# Side-chain changes in a minibinder against a DUF192 protein

The target was a DUF192 domain-containing protein from Sphingomonadaceae.

Target sequence: MAVLACSPQAPAQNTPAETVDPRAQTGLREVPLTIKSKNGLHRFTVEVAATPDQQETGMMFRKSVAPNRGMIFPYEPAQEVGFWMKNTLIPLDIIYIRSDGTIVRITKAEPLDLTPLPSGEPITAVLEIGGGRAAELGIKEGDIASWTR

Starting binder sequence: GIEEAFENLEKFVEDLKEKAEADPRPLSTKEFKKIFDDQAKYQKEFEKEYDRVLEEEGDEALLAEQQEKLVNVLEVFFKSLGLLGFALTR

Co-folded model of the target and the binder:
């Protein structure tokens, strides 16, 4: 169902597979984020997609995302949001977060899948991490995400 | 066929676009749910026809053309929702 459009770019400081395509955005602010689950505390370093342009690009053209990294998309005020995997070459878990930090929906999204992926309710943040990571870590709806805006 | 399935999705999106441009105001969660449920029905029918063409005909040029049309109509869909208080993030 998906159609390809991708290309790579310049050397990075991280594991080589994560950072190469020149169309992939860089230079975003990074903050710690934690998820408190029944089975423990899960820690990430996340890039903040704060502006509309940063949010539109998101993780497009990325070749990888490290297991402890991700991207956070804040919204103010709370609103319904939607995602798709246009130009997105890696699988992602898309995690929708209510204003009180509650994870309300987790969608595993496949590369290049154009299916619209709505939040289903007003939310104040979306977290994207590597596809399948939520399942690996036991992160579920109802868990609490915390991060500093 | 695939063209008819696409035309049905396209009509749905064009009707939504016209309504959103005529009355750009925030919608409720219930209203968005209905829109997404309807959109999903049309896209699912398109995808079934896409898979049938892939399996039975293998017409790569037709499939590429139809995929490009799907991207374009979904861009219009999300842009129209933006007028109604919905955020498109990739």
């Amino acid at each position: 169902m998906a159609v390809l459009a991708c290309s790579p770019q310049a050397p990075a400081q991280n594991t080589p597979a994560e950072t190469v395509d020149p169309r992939a955005q860089t230079g975003l602010r990074e903050v710690p984020l934690t998820i408190k689950s029944k089975n423990g505390l899960h820690r990430f370093t996340v890039e903040v997609a704060a502006t509309p342009d940063q949010q539109e690009t998101g993780m497009m053209f990325r070749k990888s995302v490290a297991p402890n990294r991700g991207m956070i998309f804040p919204y103010e005020p709370a609103q319904e949001v939607g995602f798709w995997m246009k130009n997105t070459l890696i699988p992602l878990d898309i995690i929708y977060i209510r204003s009180d930090g509650t994870i309300v929906r987790i969608t595993k999204a496949e590369p290049l899948d154009l299916t619209p992926l709505p939040s289903g309710e007003p939310i104040t943040a979306v977290l994207e991490i590597g596809g399948g990571r939520a399942a690996e870590l036991g992160i579920k709806e109802g868990d609490i995400a915390s991060w500093t805006r | 066929g695939i063209e008819e399935a696409f035309e049905n999705l396209e009509k749905f999106v064009e009707d939504l676009k016209e309504k959103a441009e005529a009355d750009p105001r925030p919608l409720s969660t219930k209203e968005f749910k209905k829109i997404f449920d309807d959109q999903a029905k049309y896209q699912k029918e398109f995808e079934k026809e896409y898979d049938r063409v892939l399996e039975e005909e293998g017409d790569e040029a037709l499939l590429a053309e139809q995929q490009e049309k799907l991207v374009n109509v979904l861009e219009v869909f999300f842009k129209s929702l933006g007028l109604l208080g919905f955020a498109l993030t990739r």

All structures and binding outcomes described here were predicted by computation, and none was measured.

## The binder's C-terminal loop and adjoining helices

The first design combined F36M, F86L and R90K. Binder Phe36, in helix 2, had packed against target Pro116 and Pro118, and loop residue Phe86 against target Glu80, Val81 and Gly82. The terminal Arg90 had touched target Glu56, Gly58 and Met60, hydrogen-bonded to Trp84 and Thr88, and formed a salt bridge with Glu128. In summary, the prediction was a large setback relative to the parent, meaning the best design so far, here the starting sequence. No reliable binding arrangement emerged. Lysine keeps arginine's charge but offers fewer hydrogen bonds, although its effect could not be separated from the removal of the aromatic rings.

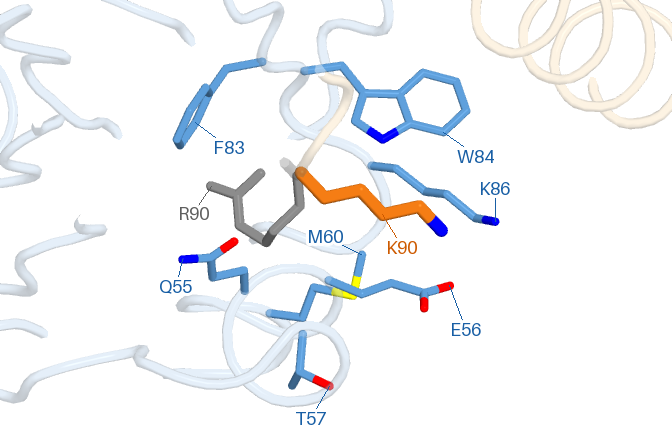
R90K near target Glu56, Met60 and Trp84, with the old side chain in gray, the new one in orange and target residues in blue. These views use one predicted model apiece and draw its polar contacts as dashes; some don't hold up in repeat predictions, and the text doesn't count them.

The next design carried Q43T, F78L and F86W. Binder Gln43, in helix 2, had only grazed target Leu114, Thr115 and Pro116. Phe78, in helix 3, had rested on target Trp84 and Pro116, and Phe86 on the Glu80–Gly82 stretch. Predicted binding under these changes was severely impaired, and the binder could not be placed with confidence. Leucine may have underfilled the space beside target Trp84, or tryptophan may have crowded the loop.

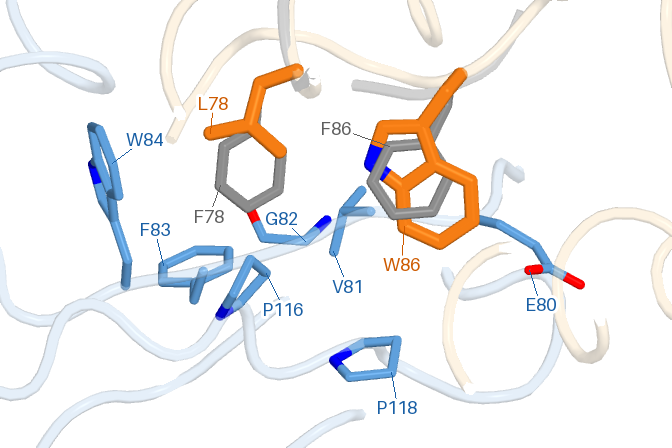
F86W and F78L with target Glu80, Val81, Gly82, Trp84 and Pro116.

## Polar residues of helix 2

T29S altered a binder threonine that hydrogen-bonded to target Glu80. The change left predicted binding essentially unchanged, and the parent was retained. Serine made the same bond, suggesting that the hydroxyl mattered more than threonine's methyl group.

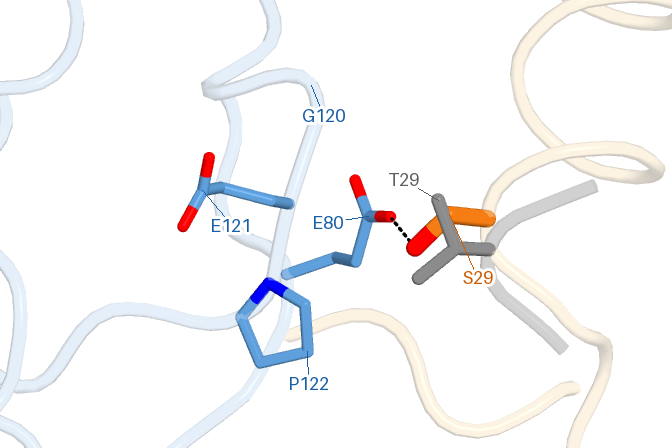
T29S beside target Glu80, Gly120 and Pro122.

E47I replaced a binder glutamate lying close to the like-charged target Asp113. Overall, this was a large predicted setback. Ile47 had no steady contact with the target. Removing an apparent repulsion might have been expected to help, and the contacts did not explain the loss.

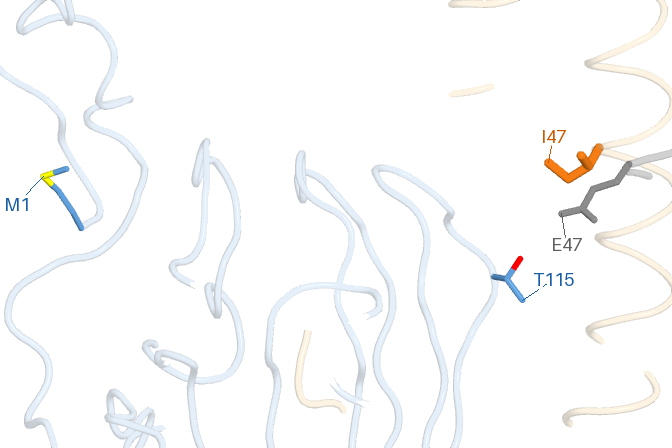
E47I with target Met1 and Thr115.

## Helix 3, the loop and the contacts around target Glu80

L70V, E75A and F86Y were introduced together. In binder helix 3, Leu70 had packed on target Leu114, while Glu75 had lain against Trp84 and formed a salt bridge with Lys86. Binder Phe86 had covered target Glu80 through Gly82. Modelled binding was greatly impaired, with no dependable structure for the complex. Alanine cannot form the salt bridge and valine has less reach than leucine, but the added tyrosine hydroxyl could also have contributed.

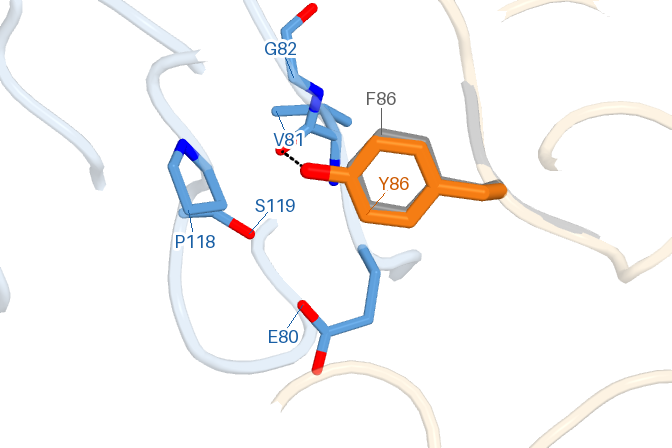
F86Y near target Glu80, Val81, Gly82 and Pro118.

Another design combined E75S, F77Y and R90A. Binder Glu75 had engaged target Trp84 and Lys86, and Phe77 in the same helix had packed on Pro116. Arg90 had held its polar contacts with target Trp84, Thr88 and Glu128. These changes sharply weakened predicted binding, and the binder's position became uncertain. Both residues that had formed salt bridges lost their charge, a plausible cause that this combination could not establish.

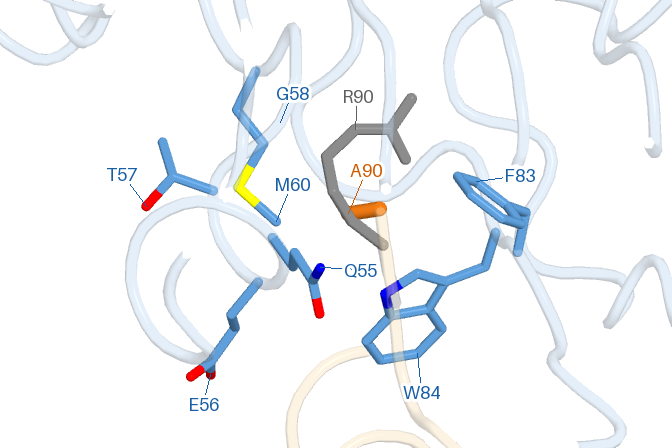
R90A with target Glu56, Gly58, Met60 and Trp84.

T29D exchanged the binder hydroxyl that bonded to target Glu80 for a carboxylate. The computed result amounted to a setback. The hydrogen bond disappeared, and Asp29 placed a negative charge beside that of Glu80. Replacing a donor with a repelling group probably accounted for the decline.

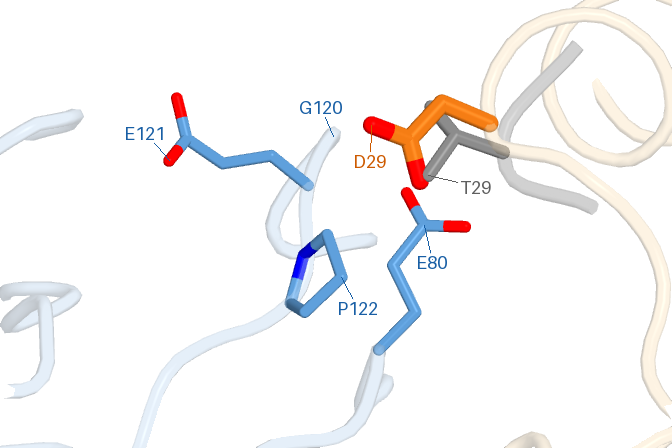
T29D beside target Glu80, Glu121 and Pro122.

N8D, F32I and F86V were then tested as a set. Binder Asn8, in helix 1, had made no steady target contact. Phe32, in helix 2, had packed on target Glu80, and Phe86 on Glu80, Val81 and Gly82. Predicted binding under these changes was improved, and this design became the parent. Asp8 remained out of contact, Ile32 still packed on Glu80, and Val86 kept Glu80 and Val81 while losing Gly82. Compact, branched side chains may have fitted this stretch of the target more easily than aromatic rings, but no single change could be credited.

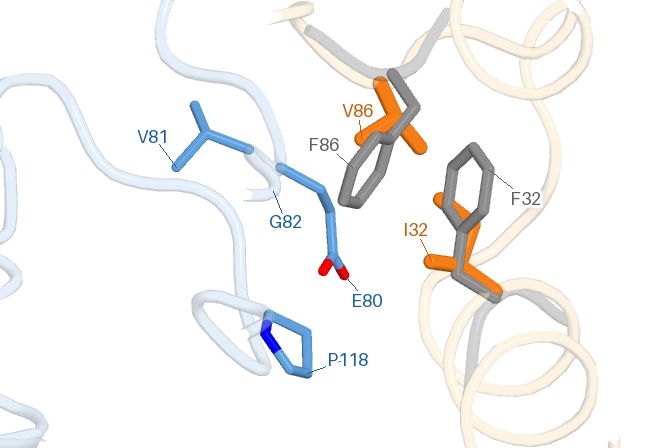
F86V and F32I against target Glu80, Val81 and Gly82.

## The surface around target Trp84

L74M changed a helix 3 leucine that packed on target Trp84 and Leu114. It weakened predicted binding relative to the new parent. Met74 kept Trp84 but traded Leu114 for Pro116, and binder Gln43 gained a hydrogen bond to target Thr115. Leucine's branched shape probably suited the space between Trp84 and Leu114 better than a longer, more flexible chain.

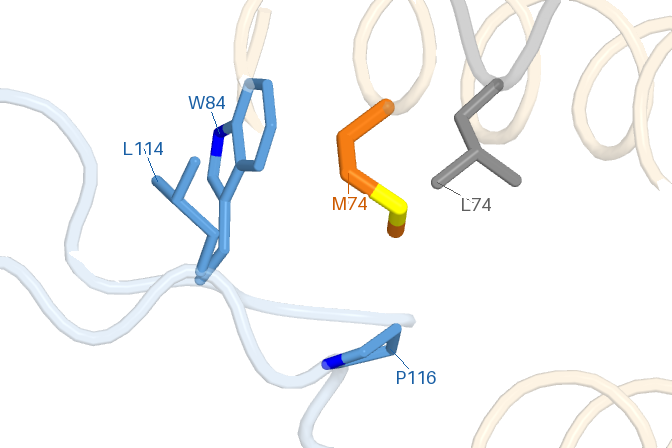
L74M among target Trp84, Leu114 and Pro116.

R90W replaced the binder's terminal arginine, which in this parent packed on target Glu56 and Trp84 and hydrogen-bonded to Trp84 through its backbone. On balance, the prediction was a setback. Trp90 touched target Glu56, Met60, Trp84 and Lys86, but the hydrogen bond was gone. Broader packing apparently did not make up for that bond and for the loss of a positive charge near acidic Glu56.

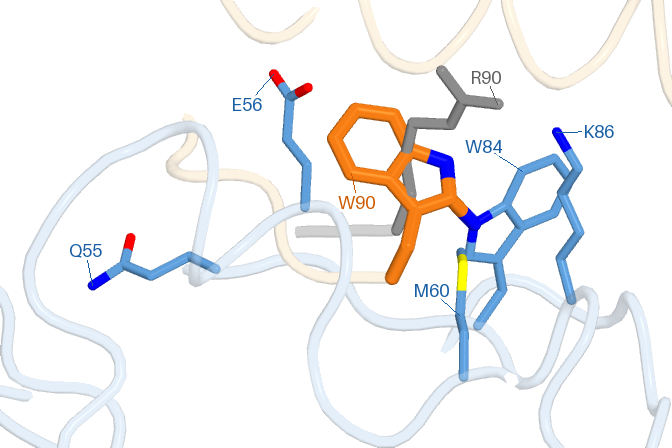
R90W with target Glu56, Met60, Trp84 and Lys86.

The following design combined I32V, E47L and F78I. Binder Ile32 had touched target Glu80, Glu47 had sat near Asp113, and Phe78 had packed across Gly82, Trp84 and Pro116. Binding was predicted to be heavily impaired, and no convincing complex was obtained. The result resembled that of the earlier hydrophobic change at position 47, although the smaller side chains at 32 and 78 could also have been responsible.

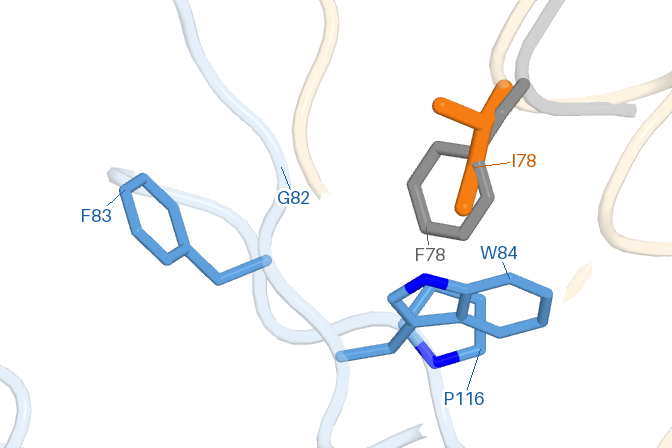
F78I near target Gly82, Trp84 and Pro116.

F78Y added a hydroxyl to the binder ring that lay against target Gly82, Trp84 and Pro116. This change greatly weakened predicted binding. Tyr78 kept that packing and hydrogen-bonded to the backbone of target Phe83, while binder Glu47 gained a bond to Thr115. These contacts alone did not explain the decline. One possibility is that the site fitted phenylalanine closely, so that burying a hydroxyl cost more than the new bond returned.

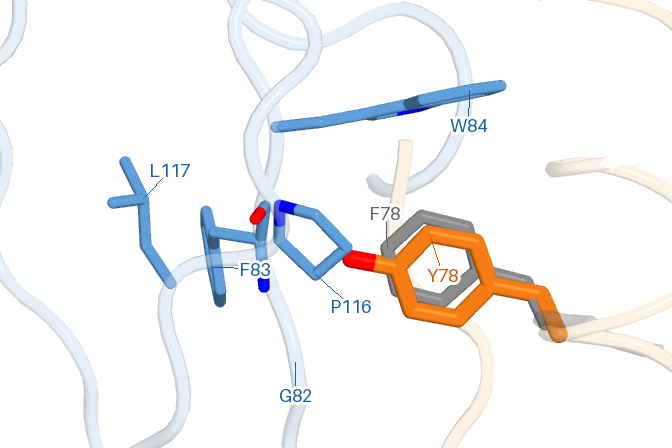
F78Y with target Gly82, Phe83, Trp84 and Pro116.

Q43V, L74W and E75W were made together. Binder Gln43 had brushed target Leu114 through Pro116, Leu74 had packed on Trp84 and Leu114, and Glu75 had contacted Trp84 and paired with Lys86. Taken together, they were a major predicted setback, leaving no trustworthy bound structure. Adjacent tryptophans may have overfilled the surface against target Trp84, and the charge needed for the salt bridge was also removed.

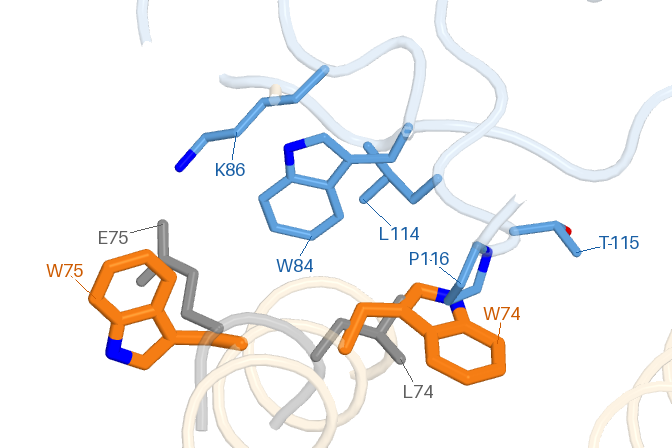
L74W and E75W beside target Trp84, Lys86 and Leu114.

## Helix 2 and the terminal residues of the binder

T29S was tested again in the current parent, where binder Thr29 still hydrogen-bonded to target Glu80. Predicted binding was preserved, and the change was not carried forward. Ser29 kept the bond, again suggesting that either hydroxyl side chain would serve. Elsewhere, binder Val71 gained packing on target Lys86, and the Arg90 backbone lost its bond to Trp84.

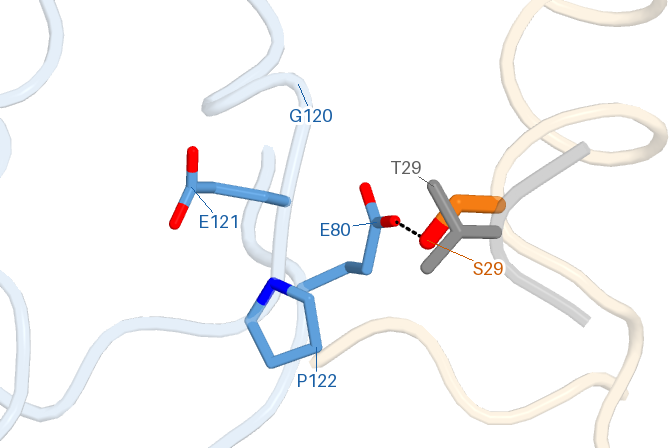
T29S with target Glu80, Gly120 and Pro122.

F36W, V86G and R90E made up the next design. Binder Phe36 had packed on target Pro116 and Pro118, Val86 on Glu80 and Val81, and Arg90 on Glu56 and Trp84, with a backbone hydrogen bond to the latter. The combination markedly weakened modelled binding. Trp36 additionally reached target Gly82, but Gly86 only skimmed Gln79 and Glu80, and Glu90 sat near the like-charged Glu56. Binder Gln43, Glu47 and Gln67 gained contacts along target Leu114–Pro116, whereas Thr29 lost its bond to Glu80, Phe77 its packing on Pro116, and Ala87 its backbone bond to Gly82. A more flexible loop ending in a repelling charge may have shifted the whole binder, though the changes were not separated.

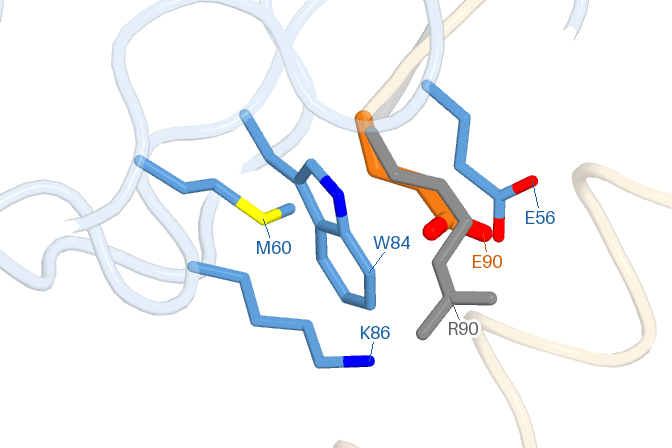
R90E near target Glu56, Trp84 and Lys86.

T29V, A87W and R90M followed. Binder Thr29 had bonded to target Glu80. Loop residue Ala87 had packed on target Tyr75, Gln79 and Val81, with backbone bonds to Glu80 and Gly82, and Arg90 had contacted Glu56 and Trp84. The net prediction was a setback. Val29 made only glancing contacts. Trp87 kept the backbone bonds, gave up target Val81, reached Pro52 and hydrogen-bonded to Gln55. Met90 packed on target Glu56, Met60, Trp84 and Lys86, and its backbone bonded to Gln55 instead of Trp84. Losing the hydroxyl at 29 and the charge at 90 may have outweighed the added contacts.

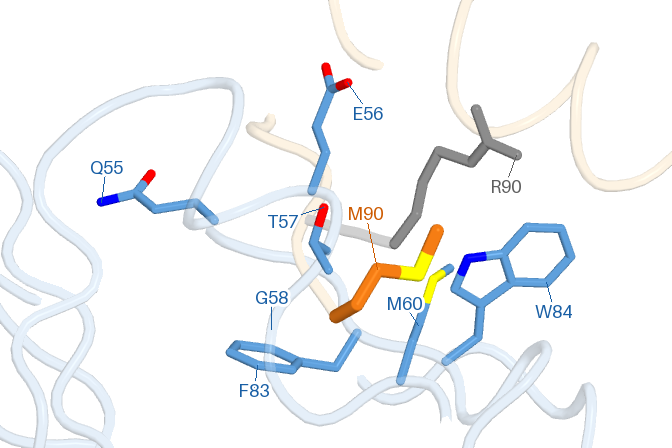
R90M with target Gln55, Glu56, Met60 and Trp84.

L88P changed a binder loop residue that had no steady contact with the target. Predicted binding under L88P was improved, and this design became the parent. Pro88 itself only grazed target Gly82. Binder Arg90 gained packing on target Phe73, while Ala87 lost its backbone bond to Gly82. Because proline restricts the backbone, the benefit probably came from holding the loop in a shape that seated the terminal arginine better.

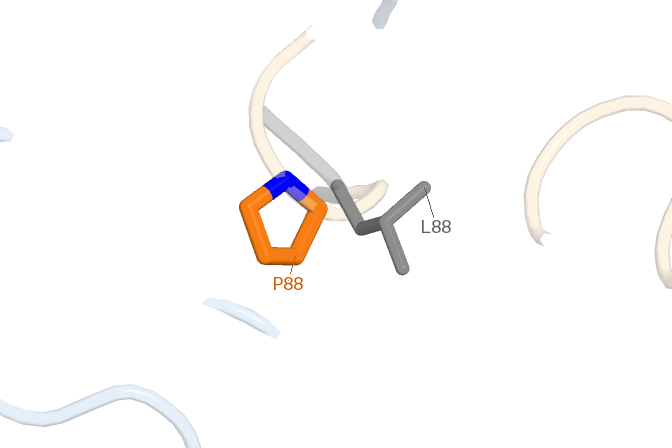
L88P in the binder, with no target residue close enough to be drawn.

F36Y, Q43E and L63V were combined on this parent. Binder Phe36 had packed on target Pro116 and Pro118, Gln43 had lightly touched Leu114 through Pro116, and Leu63, in helix 3, had made no steady contact. These changes substantially weakened predicted binding. Tyr36 kept both proline contacts, and Val63 stayed clear of the target. Glu43 packed on and hydrogen-bonded to target Thr115 but lay near Asp113, and binder Arg90 lost a backbone-to-backbone bond with Trp84. Repulsion from Asp113 was one plausible cause, although the other changes could not be excluded.

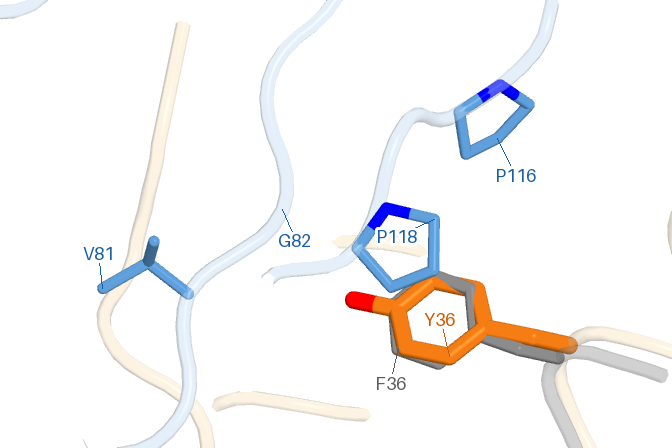
F36Y near target Gly82, Pro116 and Pro118.

T29L replaced the binder threonine bonded to target Glu80 with a larger, nonpolar residue. In summary, it was a predicted setback. Leu29 packed on target Glu80 and Pro122 but could not donate the hydrogen bond. Together with the serine, aspartate and valine designs, this suggested that the position favored a hydroxyl over extra packing.

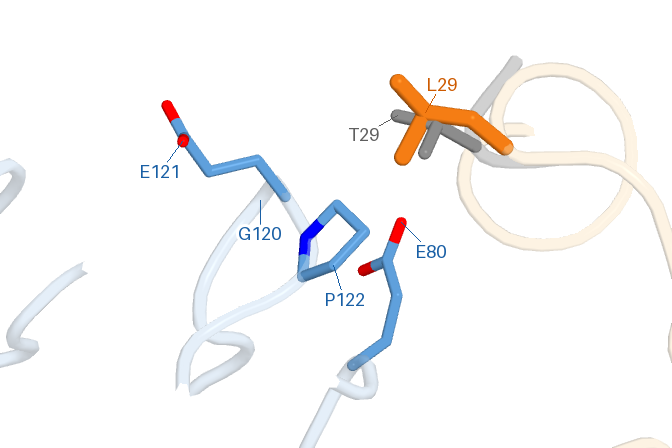
T29L against target Glu80 and Pro122.

## The interface as a whole

The best design overall carried N8D, F32I, F86V and L88P. It was predicted to bind far better than the starting sequence, and its interface was modelled with confidence.

Final binder sequence: GIEEAFEDLEKFVEDLKEKAEADPRPLSTKEIKKIFDDQAKYQKEFEKEYDRVLEEEGDEALLAEQQEKLVNVLEVFFKSLGLLGVAPTR

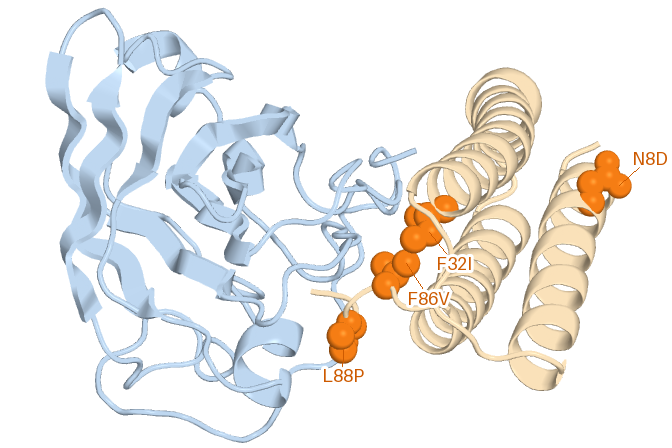
The whole final complex, with the target in pale blue, the binder in pale orange and the side chains that differ from the start as orange spheres.

The predictions favored a closely fitted hydrophobic core. Binder Leu74 and Phe78 packed on target Trp84, while Leu70, Val71 and Leu74 covered Leu114, and Phe36, Phe77 and Phe78 met Pro116. Single changes supported leucine over methionine at 74 and, strongly, phenylalanine over tyrosine at 78. Binder Glu75 bordered this core with a salt bridge to target Lys86, although it was only ever changed in combinations.

Around target Glu80, the predictions favored threonine or serine at binder position 29, with the branched Ile32 and Val86 supported as part of a set. In the loop, they favored proline at 88 and arginine at 90. In the final model, that arginine packed on target Phe73 and Phe83, hydrogen-bonded to Trp84 and Thr88, and formed a salt bridge with Glu128.

The predictions argued against acidic or purely nonpolar residues at binder position 29, replacement of Arg90, and hydrophobic substitutes for Glu47, despite its nearness to target Asp113. Extra contacts or hydrogen bonds did not by themselves improve predicted binding, and the favored designs kept the core intact while adjusting the loop and its surroundings.